# A nanobody against Chloroflexota phosphoribosyl-ATP pyrophosphatase

A glutamate near the N terminus of this Chloroflexota phosphoribosyl-ATP pyrophosphatase is the most distinctive residue of the site, with four side chains of the starting nanobody gathered around it. Beyond it lie a nonpolar stretch of helix and a polar rim.

Target sequence: MSDVLETLFATILDRQANPRPGSYTARLLDAGEDEVLKKVGEEAMEVILAAKGQGDEQLIFEVADLFYHLLVLLAARGLTLADVEAELVQRRR

Starting nanobody: QVQLQESGGGLVQAGGSLRLSCAASGSSISDHLVGWYRQAPGKQRELLASITDRGVPSYADSVKDRFTISRDNAKNTVYLQINSLKPEDTAVYYCNSILHRRGRPLESYWGQGTQVTVSS

Predicted complex (target, then binder):
Amino acid sequence: MSDVLETLFATILDRQANPRPGSYTARLLDAGEDEVLKKVGEEAMEVILAAKGQGDEQLIFEVADLFYHLLVLLAARGLTLADVEAELVQRRR
Amino acid sequence: QVQLQESGGGLVQAGGSLRLSCAASGSSISDHLVGWYRQAPGKQRELLASITDRGVPSYADSVKDRFTISRDNAKNTVYLQINSLKPEDTAVYYCNSILHRRGRPLESYWGQGTQVTVSS
Repeated sequence: MSDVLETLFATILDRQANPRPGSYTARLLDAGEDEVLKKVGEEAMEVILAAKGQGDEQLIFEVADLFYHLLVLLAARGLTLADVEAELVQRRR
Repeated sequence: QVQLQESGGGLVQAGGSLRLSCAASGSSISDHLVGWYRQAPGKQRELLASITDRGVPSYADSVKDRFTISRDNAKNTVYLQINSLKPEDTAVYYCNSILHRRGRPLESYWGQGTQVTVSS
């Protein structure tokens, strides 16, 4: 697993456990799972739009933003990044 | 179920070093995300460093060149080496331990803190 994704997930868990004033992650988690699901859908659409005509830098930005919100969803559901890793390893076999 | 006890604080002259320890009892923290925070009077608690269960560290920009977090799972302890101390590092230092496992609620534990006082 990439150290960057691991530390990003750790940051999300920290914000979930220890909310800070003004934290976007804390507000998103407090808003509930339906809001997280909405953000995942929105960011997936932004990836599509970027890929179709906004250039590589915007595409990279939107993919990173989608990854972030997917990690928030895992945290909100009580799932781990390791759960996703195990599934991906299984598909390579 | 986990109790955390910080130690290693004290009075130190500017430029000095301390090693803070966060010793856990009750249960193993080897699969926990552990962080070090500090809080100066009248200020909010700030995250300084964290270390994942796989041993991957992360640091706040303000301390990344001076502080080092490490874990010793055999001793159920996490350390924060704090070097080149400045008077503005004066604070109570806390450790926090977070357990996140599939199918389990998030668990978070705090220690009581250890005072670090840096004189000029």

All structures and effects described here are computed, not measured. Numbering is sequential along each chain and follows no antibody scheme. Changes are always in the binder, and each variant is built on and compared with the incumbent, the best design so far.

## The N-terminal helix and its flanks

L33→F + I98→L + R102→K alters two nonpolar contacts and a charged one. L33 rests on target A10 and L13, I98 on target A17, and R102 lies against target L79 while pairing with D83. When introduced into this binder, the changes are predicted to impair binding severely. No reliable pose emerges, so even similar side chains may not be interchangeable here.

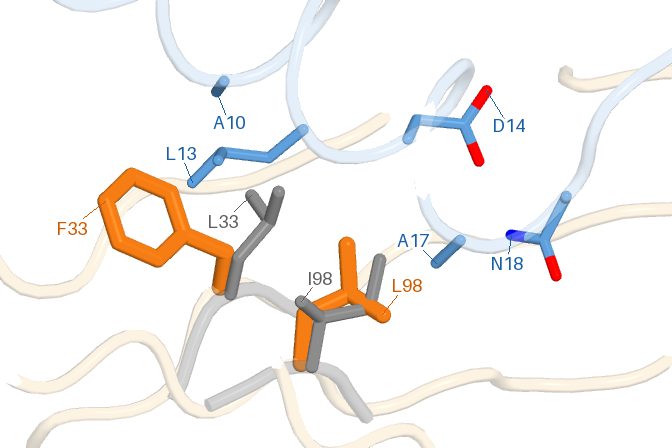
I98→L and L33→F near target A10, L13 and A17, with old side chains gray, new ones orange and target residues blue. Dashes in these pictures mark polar contacts in a single prediction; the text counts only contacts that most of the models share.

V56→Y + H100→V + S108→F replaces a valine touching target D3, E6 and T7, and a serine grazing target A17 and N18. H100 contacts target F9, L13, A75 and G78 and hydrogen-bonds to the L79 backbone. In this variant, the predicted interaction is greatly weakened. Its placement is uncertain, but two new aromatic rings may crowd the interface.

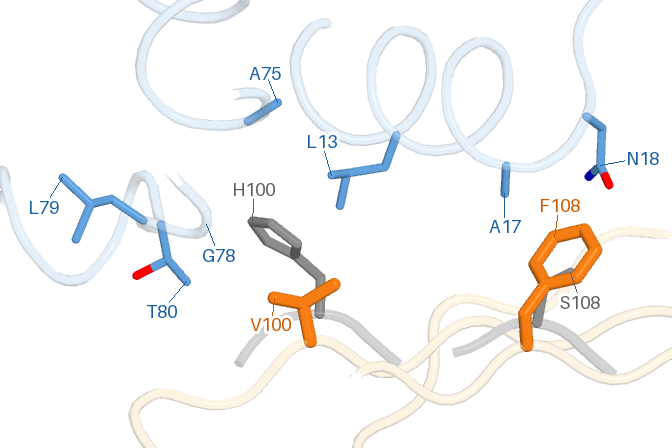
H100→V and S108→F, overlaid on the incumbent's pose, near target L13, N18 and L79.

## CDR2 and the acidic patch

L33→T + R54→F + I98→L changes the residues over target A10, L13 and A17, along with the arginine that forms salt bridges to target E6 and E85. Looking at the three together, the predicted binding verdict is strongly unfavorable. No dependable complex is modelled. Phenylalanine cannot complement the glutamates' charge, and threonine offers less nonpolar surface than leucine.

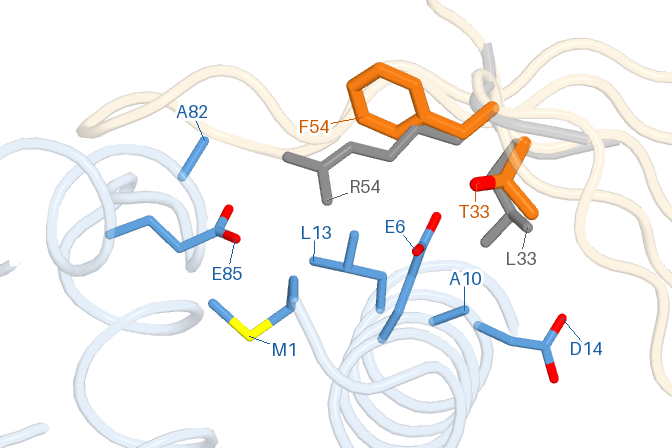
R54→F and L33→T, overlaid on the incumbent's pose, near target E6, L13 and E85.

T52→I + R54→Y concentrates on target E6, which takes a hydrogen bond from T52 and a salt bridge from R54. Once these changes are made, the modelled interaction is badly undermined. The binder has no settled position, plausibly because the carboxylate loses both a hydroxyl partner and a countercharge.

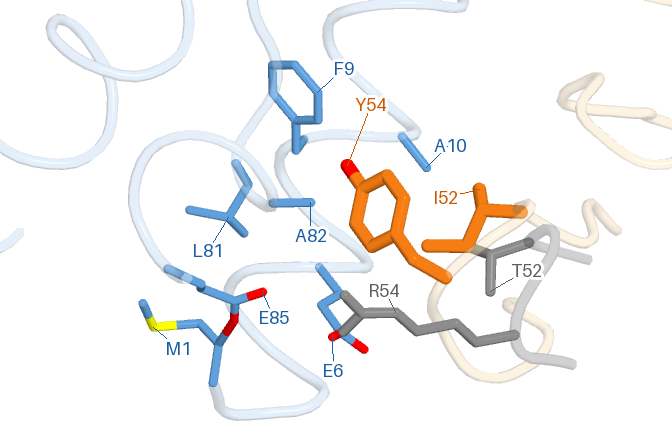
R54→Y and T52→I near target E6, A10 and E85.

R54→E + I98→L + S108→N reverses the charge facing target E6 and E85 and alters two residues beside target A17. This variant should bind far less tightly than the incumbent, by prediction. Its pose is unresolved, though repulsion among three glutamates is a likely contributor.

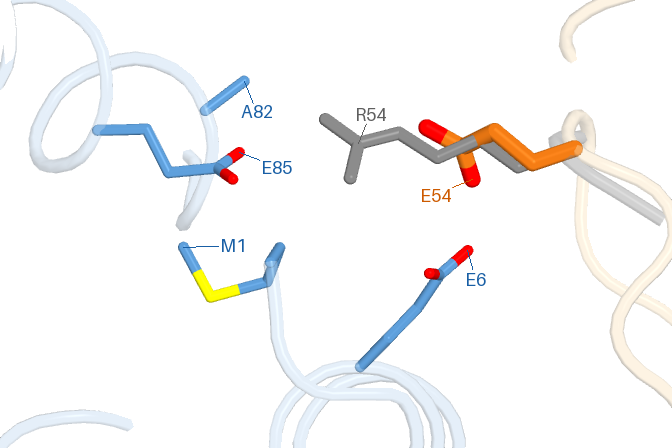
R54→E, overlaid on the incumbent's pose, near target E6 and E85.

L33→S + T52→H + S108→D replaces the leucine on target A10 and L13, the threonine bonded to target E6, and the serine near target N18. Introduced together, they are predicted to impair binding sharply. No trustworthy pose results. Serine probably leaves nonpolar surface uncovered, and histidine may not reproduce threonine's short hydrogen-bonding reach.

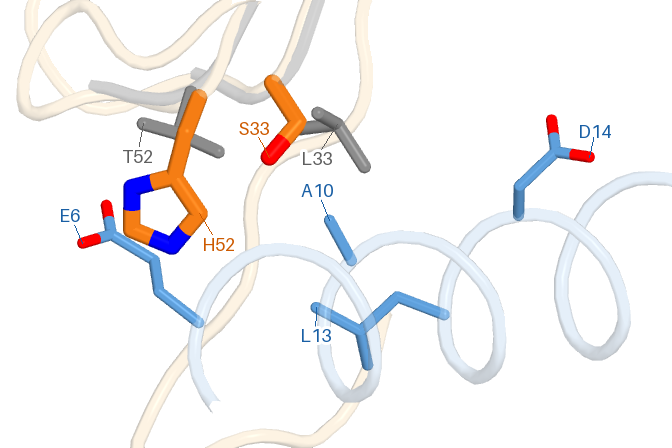
T52→H and L33→S, overlaid on the incumbent's pose, near target E6, A10 and L13.

D53→E + R54→K + R102→S alters an acid close to target E6 and the two arginines, which pair with target E6, E85 and D83. In this variant, the computed interaction is much weakened, and the binder cannot be placed with confidence. Serine gives up the charge facing D83, while lysine may bridge two glutamates less well than arginine.

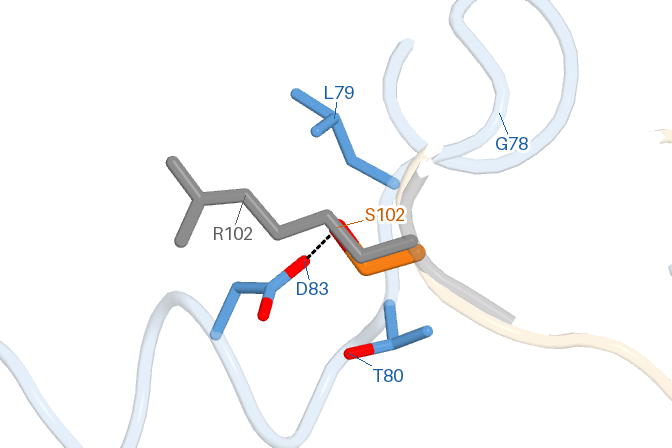
R102→S near target L79, T80 and D83.

## CDR3 around target L13

H100→S + L106→P + E107→L removes the histidine that contacts target F9, L13, A75, G78 and the L79 backbone. L106 lies on target Q16 and A17, and E107 has no lasting contact. Looking at this combination, the predicted binding verdict is favorable, and it becomes the incumbent.

S100 only brushes the target and L107 makes no stable contact, but P106 reaches target L13 as well as Q16 and A17. Binder I98 gains target L13 and D14, and G103 forms a backbone-to-backbone hydrogen bond with target R77. A smaller residue and a rigid proline may let the loop settle closer, although no single change can take the credit.

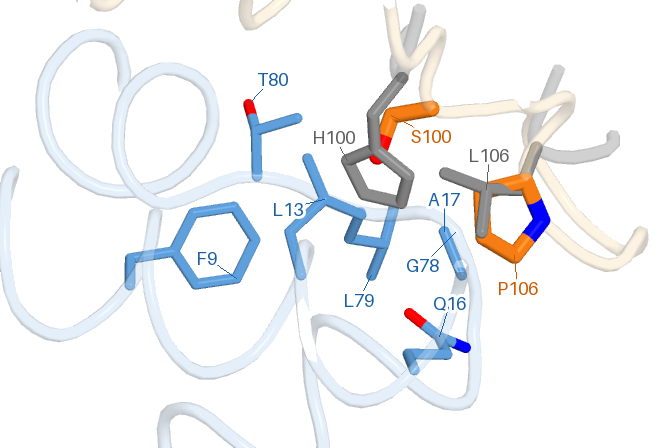
H100→S and L106→P near target L13, Q16, A17 and L79.

I98→P + S100→T changes the isoleucine now covering target L13, D14 and A17, and the serine skimming target L13 and G78 to T80. Once the pair is made, the predicted interaction is severely undermined. No convincing pose remains. Proline lacks isoleucine's reach and may distort the base of CDR3.

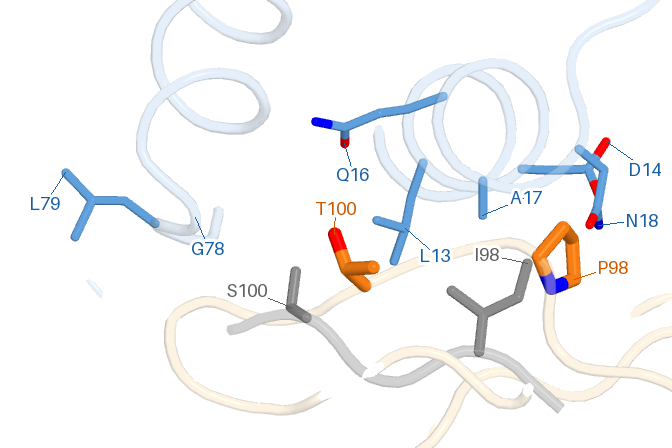
I98→P and S100→T, overlaid on the incumbent's pose, near target L13, D14 and A17.

## Around target E6 and A10

D53→S + L99→I replaces the aspartate near target E6 and a leucine with no persistent target contact. The variant is expected to bind more tightly than the incumbent, and takes its place. Neither new residue engages the target steadily. Relief of repulsion with E6 is the natural inference, though I99 could also help by shaping CDR3.

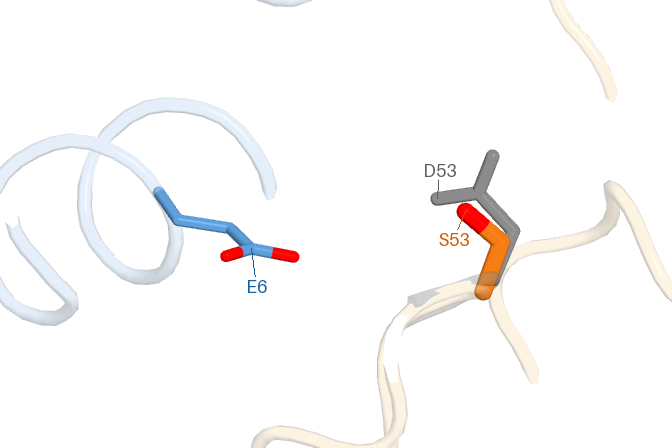
D53→S near target E6.

R54→H + S108→T changes the arginine bridging target E6 and E85, and a serine that now hydrogen-bonds to target N18. When introduced into this binder, the pair is predicted to impair binding greatly. H54 still touches and hydrogen-bonds to E6, but both salt bridges disappear, and T108 only grazes A17 and N18. A shorter, largely neutral side chain seems a poor substitute at this acidic patch, though the lost N18 bond may also matter.

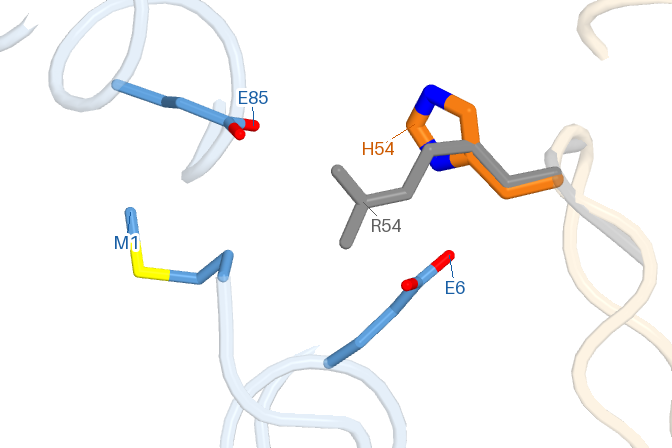
R54→H near target E6 and E85.

L33→M + P57→L alters the leucine on target A10 and L13 and a proline just touching target T7. In this variant, the modelled interaction is weakened by a wide margin. M33 keeps both contacts and adds target D14, while L57 and its neighbor V56 lose touch with T7. Removing proline may loosen CDR2, but the contacts hardly explain so large a drop.

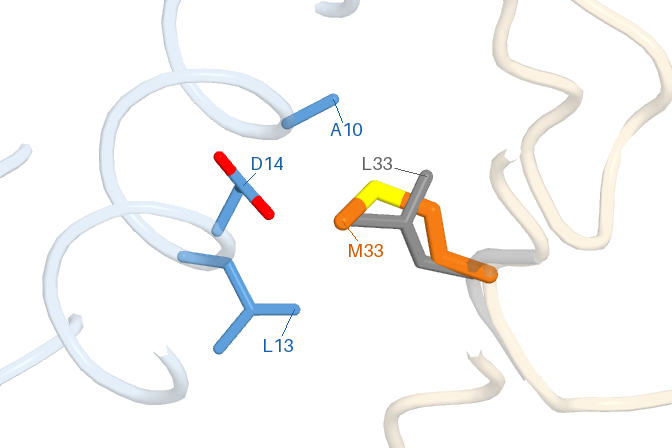
L33→M near target A10, L13 and D14.

## Binder position 100 and the rest of the interface

V56→I + S100→H + R104→Q restores the original histidine where serine skims target L13, G78 and T80. V56 touches target D3, E6 and T7, and R104 grazes target G78. Looking at this set, the predicted binding verdict is heavily unfavorable.

H100 contacts target L13, A75 and G78, Q104 still grazes G78, and I56 loses T7. Binder S58, G103 and W110 gain contacts with target T7, G78 and N18, respectively. However, L33 and I98 both leave target L13, and Y37 loses its hydrogen bond to N18. The binder appears to shift, trading central contacts for peripheral ones.

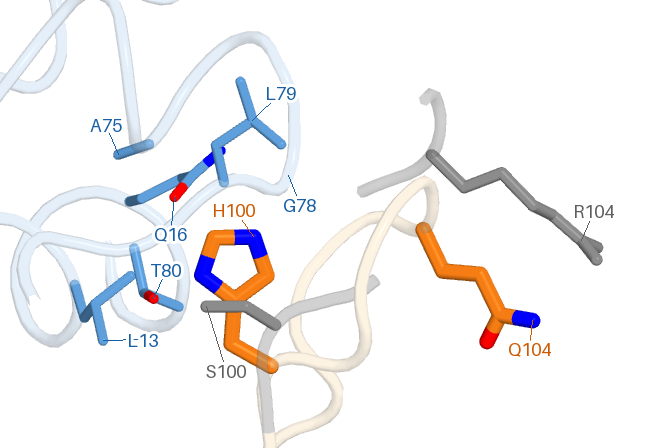
S100→H and R104→Q near target L13, A75 and G78.

I98→V + P106→T changes two residues that share target L13 and A17, and also touch D14 and Q16, respectively. Once both are made, the computed interaction is deeply undermined, with no credible pose. A shorter side chain and the loss of proline's ring probably loosen the cover over this helix.

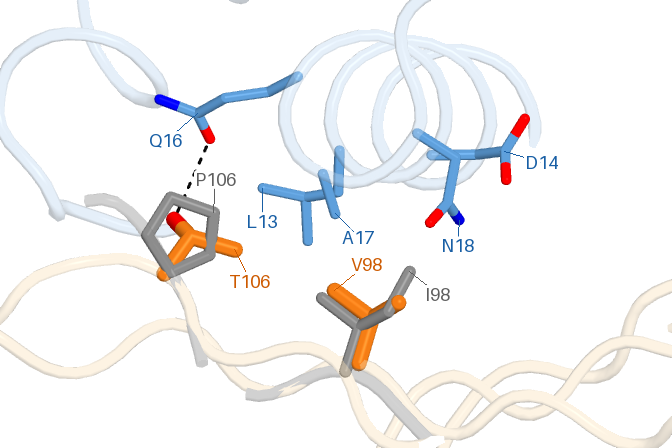
I98→V and P106→T near target L13, Q16 and A17.

S58→T + S100→L + G103→N replaces serines lightly touching target T7 and L13, and the glycine whose backbone bonds to target R77. The prediction is that this variant should bind much less tightly than the incumbent. It has no well-defined pose. Leucine may crowd the loop, and asparagine may resist a backbone shape that glycine permits.

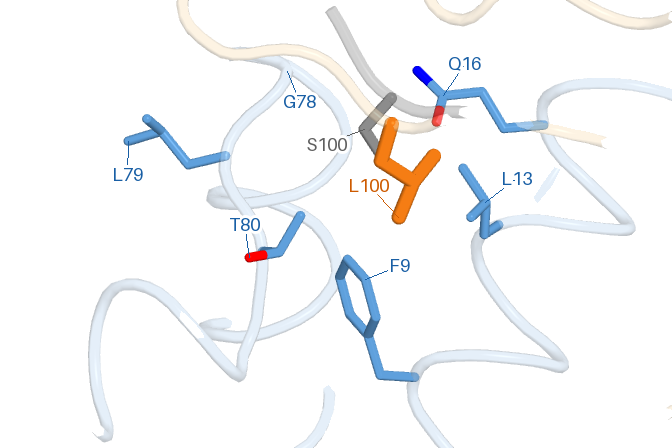
S100→L, overlaid on the incumbent's pose, near target F9, L13 and G78.

R54→G + V56→T + S100→H alters the salt bridges to target E6 and E85, the contact with target D3, E6 and T7, and the light touch on target L13. Introduced together, these changes are predicted to impair binding heavily. The complex is not reliably modelled, and losing the whole arginine side chain is one plausible cause.

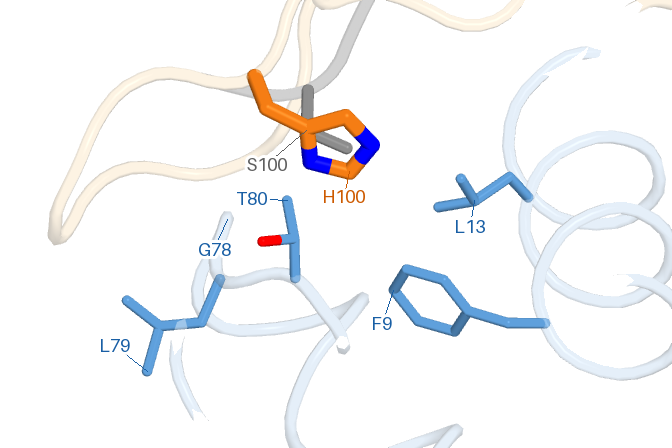
S100→H near target F9, L13 and G78.

T52→G + S100→N + R102→N replaces the hydroxyl bonded to target E6, the serine by target G78, and the arginine meeting target L79 and D83. In this variant, the predicted interaction is drastically weakened. Placement is uncertain, perhaps because two separate target carboxylates each lose a partner.

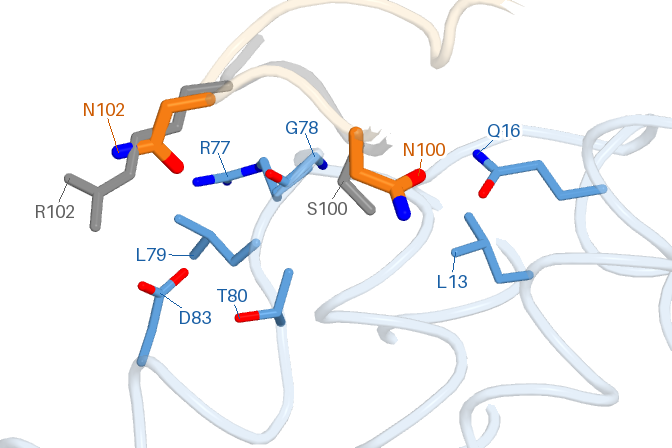
S100→N and R102→N, overlaid on the incumbent's pose, near target G78, L79 and D83.

R54→K + S100→Y + P106→T changes the arginine at target E6 and E85, the serine beside target L13, and the proline on target L13, Q16 and A17. Looking at all three, the predicted binding verdict is very unfavorable. No firm pose is found. The positive charge survives, so its geometry, tyrosine's bulk or a looser loop could be responsible.

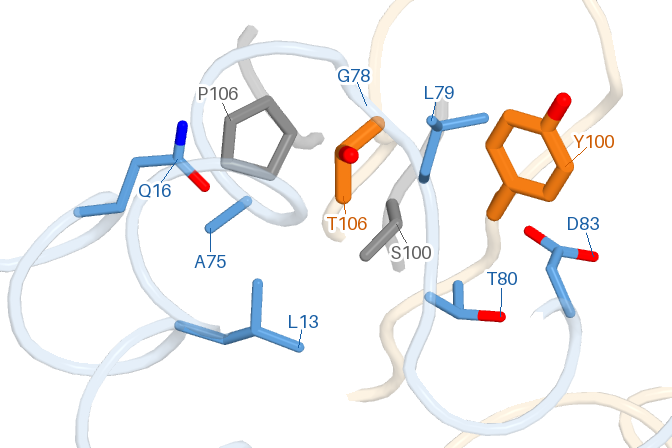
S100→Y and P106→T near target L13, Q16 and G78.

R54→L + S100→H + S108→L alters the salt bridges to target E6 and E85, the slight contact with target L13, and the hydrogen bond to target N18. Once these changes are made, the modelled interaction is seriously undermined. The pose is again doubtful, and neither leucine can supply the polar interactions of the residue it replaces.

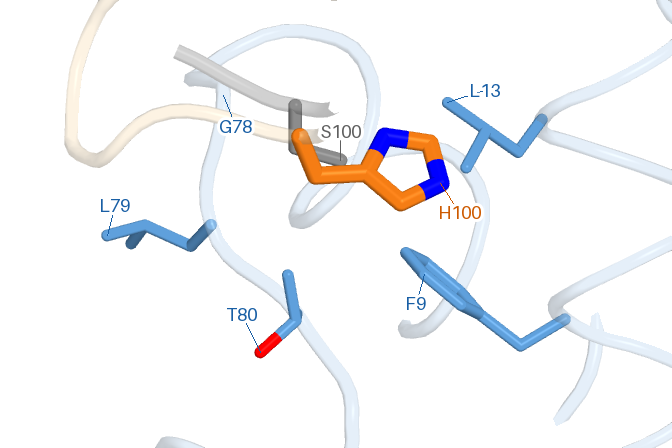
S100→H, overlaid on the incumbent's pose, near target F9, L13 and G78.

## The whole interface

The best design overall carries H100→S + L106→P + E107→L and D53→S + L99→I. It is predicted to bind far better than the starting nanobody, and its interface is modelled with confidence.

Final nanobody: QVQLQESGGGLVQAGGSLRLSCAASGSSISDHLVGWYRQAPGKQRELLASITSRGVPSYADSVKDRFTISRDNAKNTVYLQINSLKPEDTAVYYCNSIISRRGRPPLSYWGQGTQVTVSS

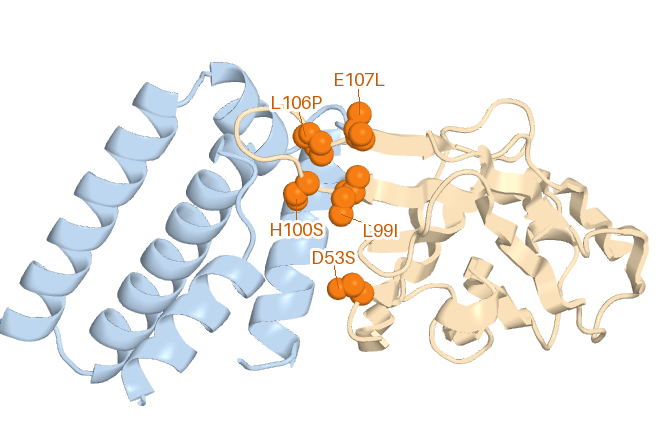
The whole final complex, with the target pale blue, the binder pale orange and side chains that differ from the start as orange spheres.

Every variant combines changes, so preferences at single positions are inferences. At the target's acidic residues, the predictions favor binder R54 facing E6 and E85, the T52 hydroxyl on E6, and R102 facing D83. Position 53 appears better neutral than acidic.

Along the target helix, they favor compact nonpolar side chains: binder V56 at D3, E6 and T7, L33 on A10 and L13, and I98 and P106 over L13 and A17. Small residues seem to suit the final CDR3, with serine at 100 and glycine at 103, whose backbone meets target R77. Target N18 takes hydrogen bonds from binder Y37, N96 and S108, and Y37 also bonds to target D14.

The predictions argue against negative charge near target E6, giving up either arginine's salt bridges, and adding bulk at binder position 100 in the final loop. Even conservative swaps at binder positions 33, 54, 56 and 98 occur only in variants predicted to bind much more weakly.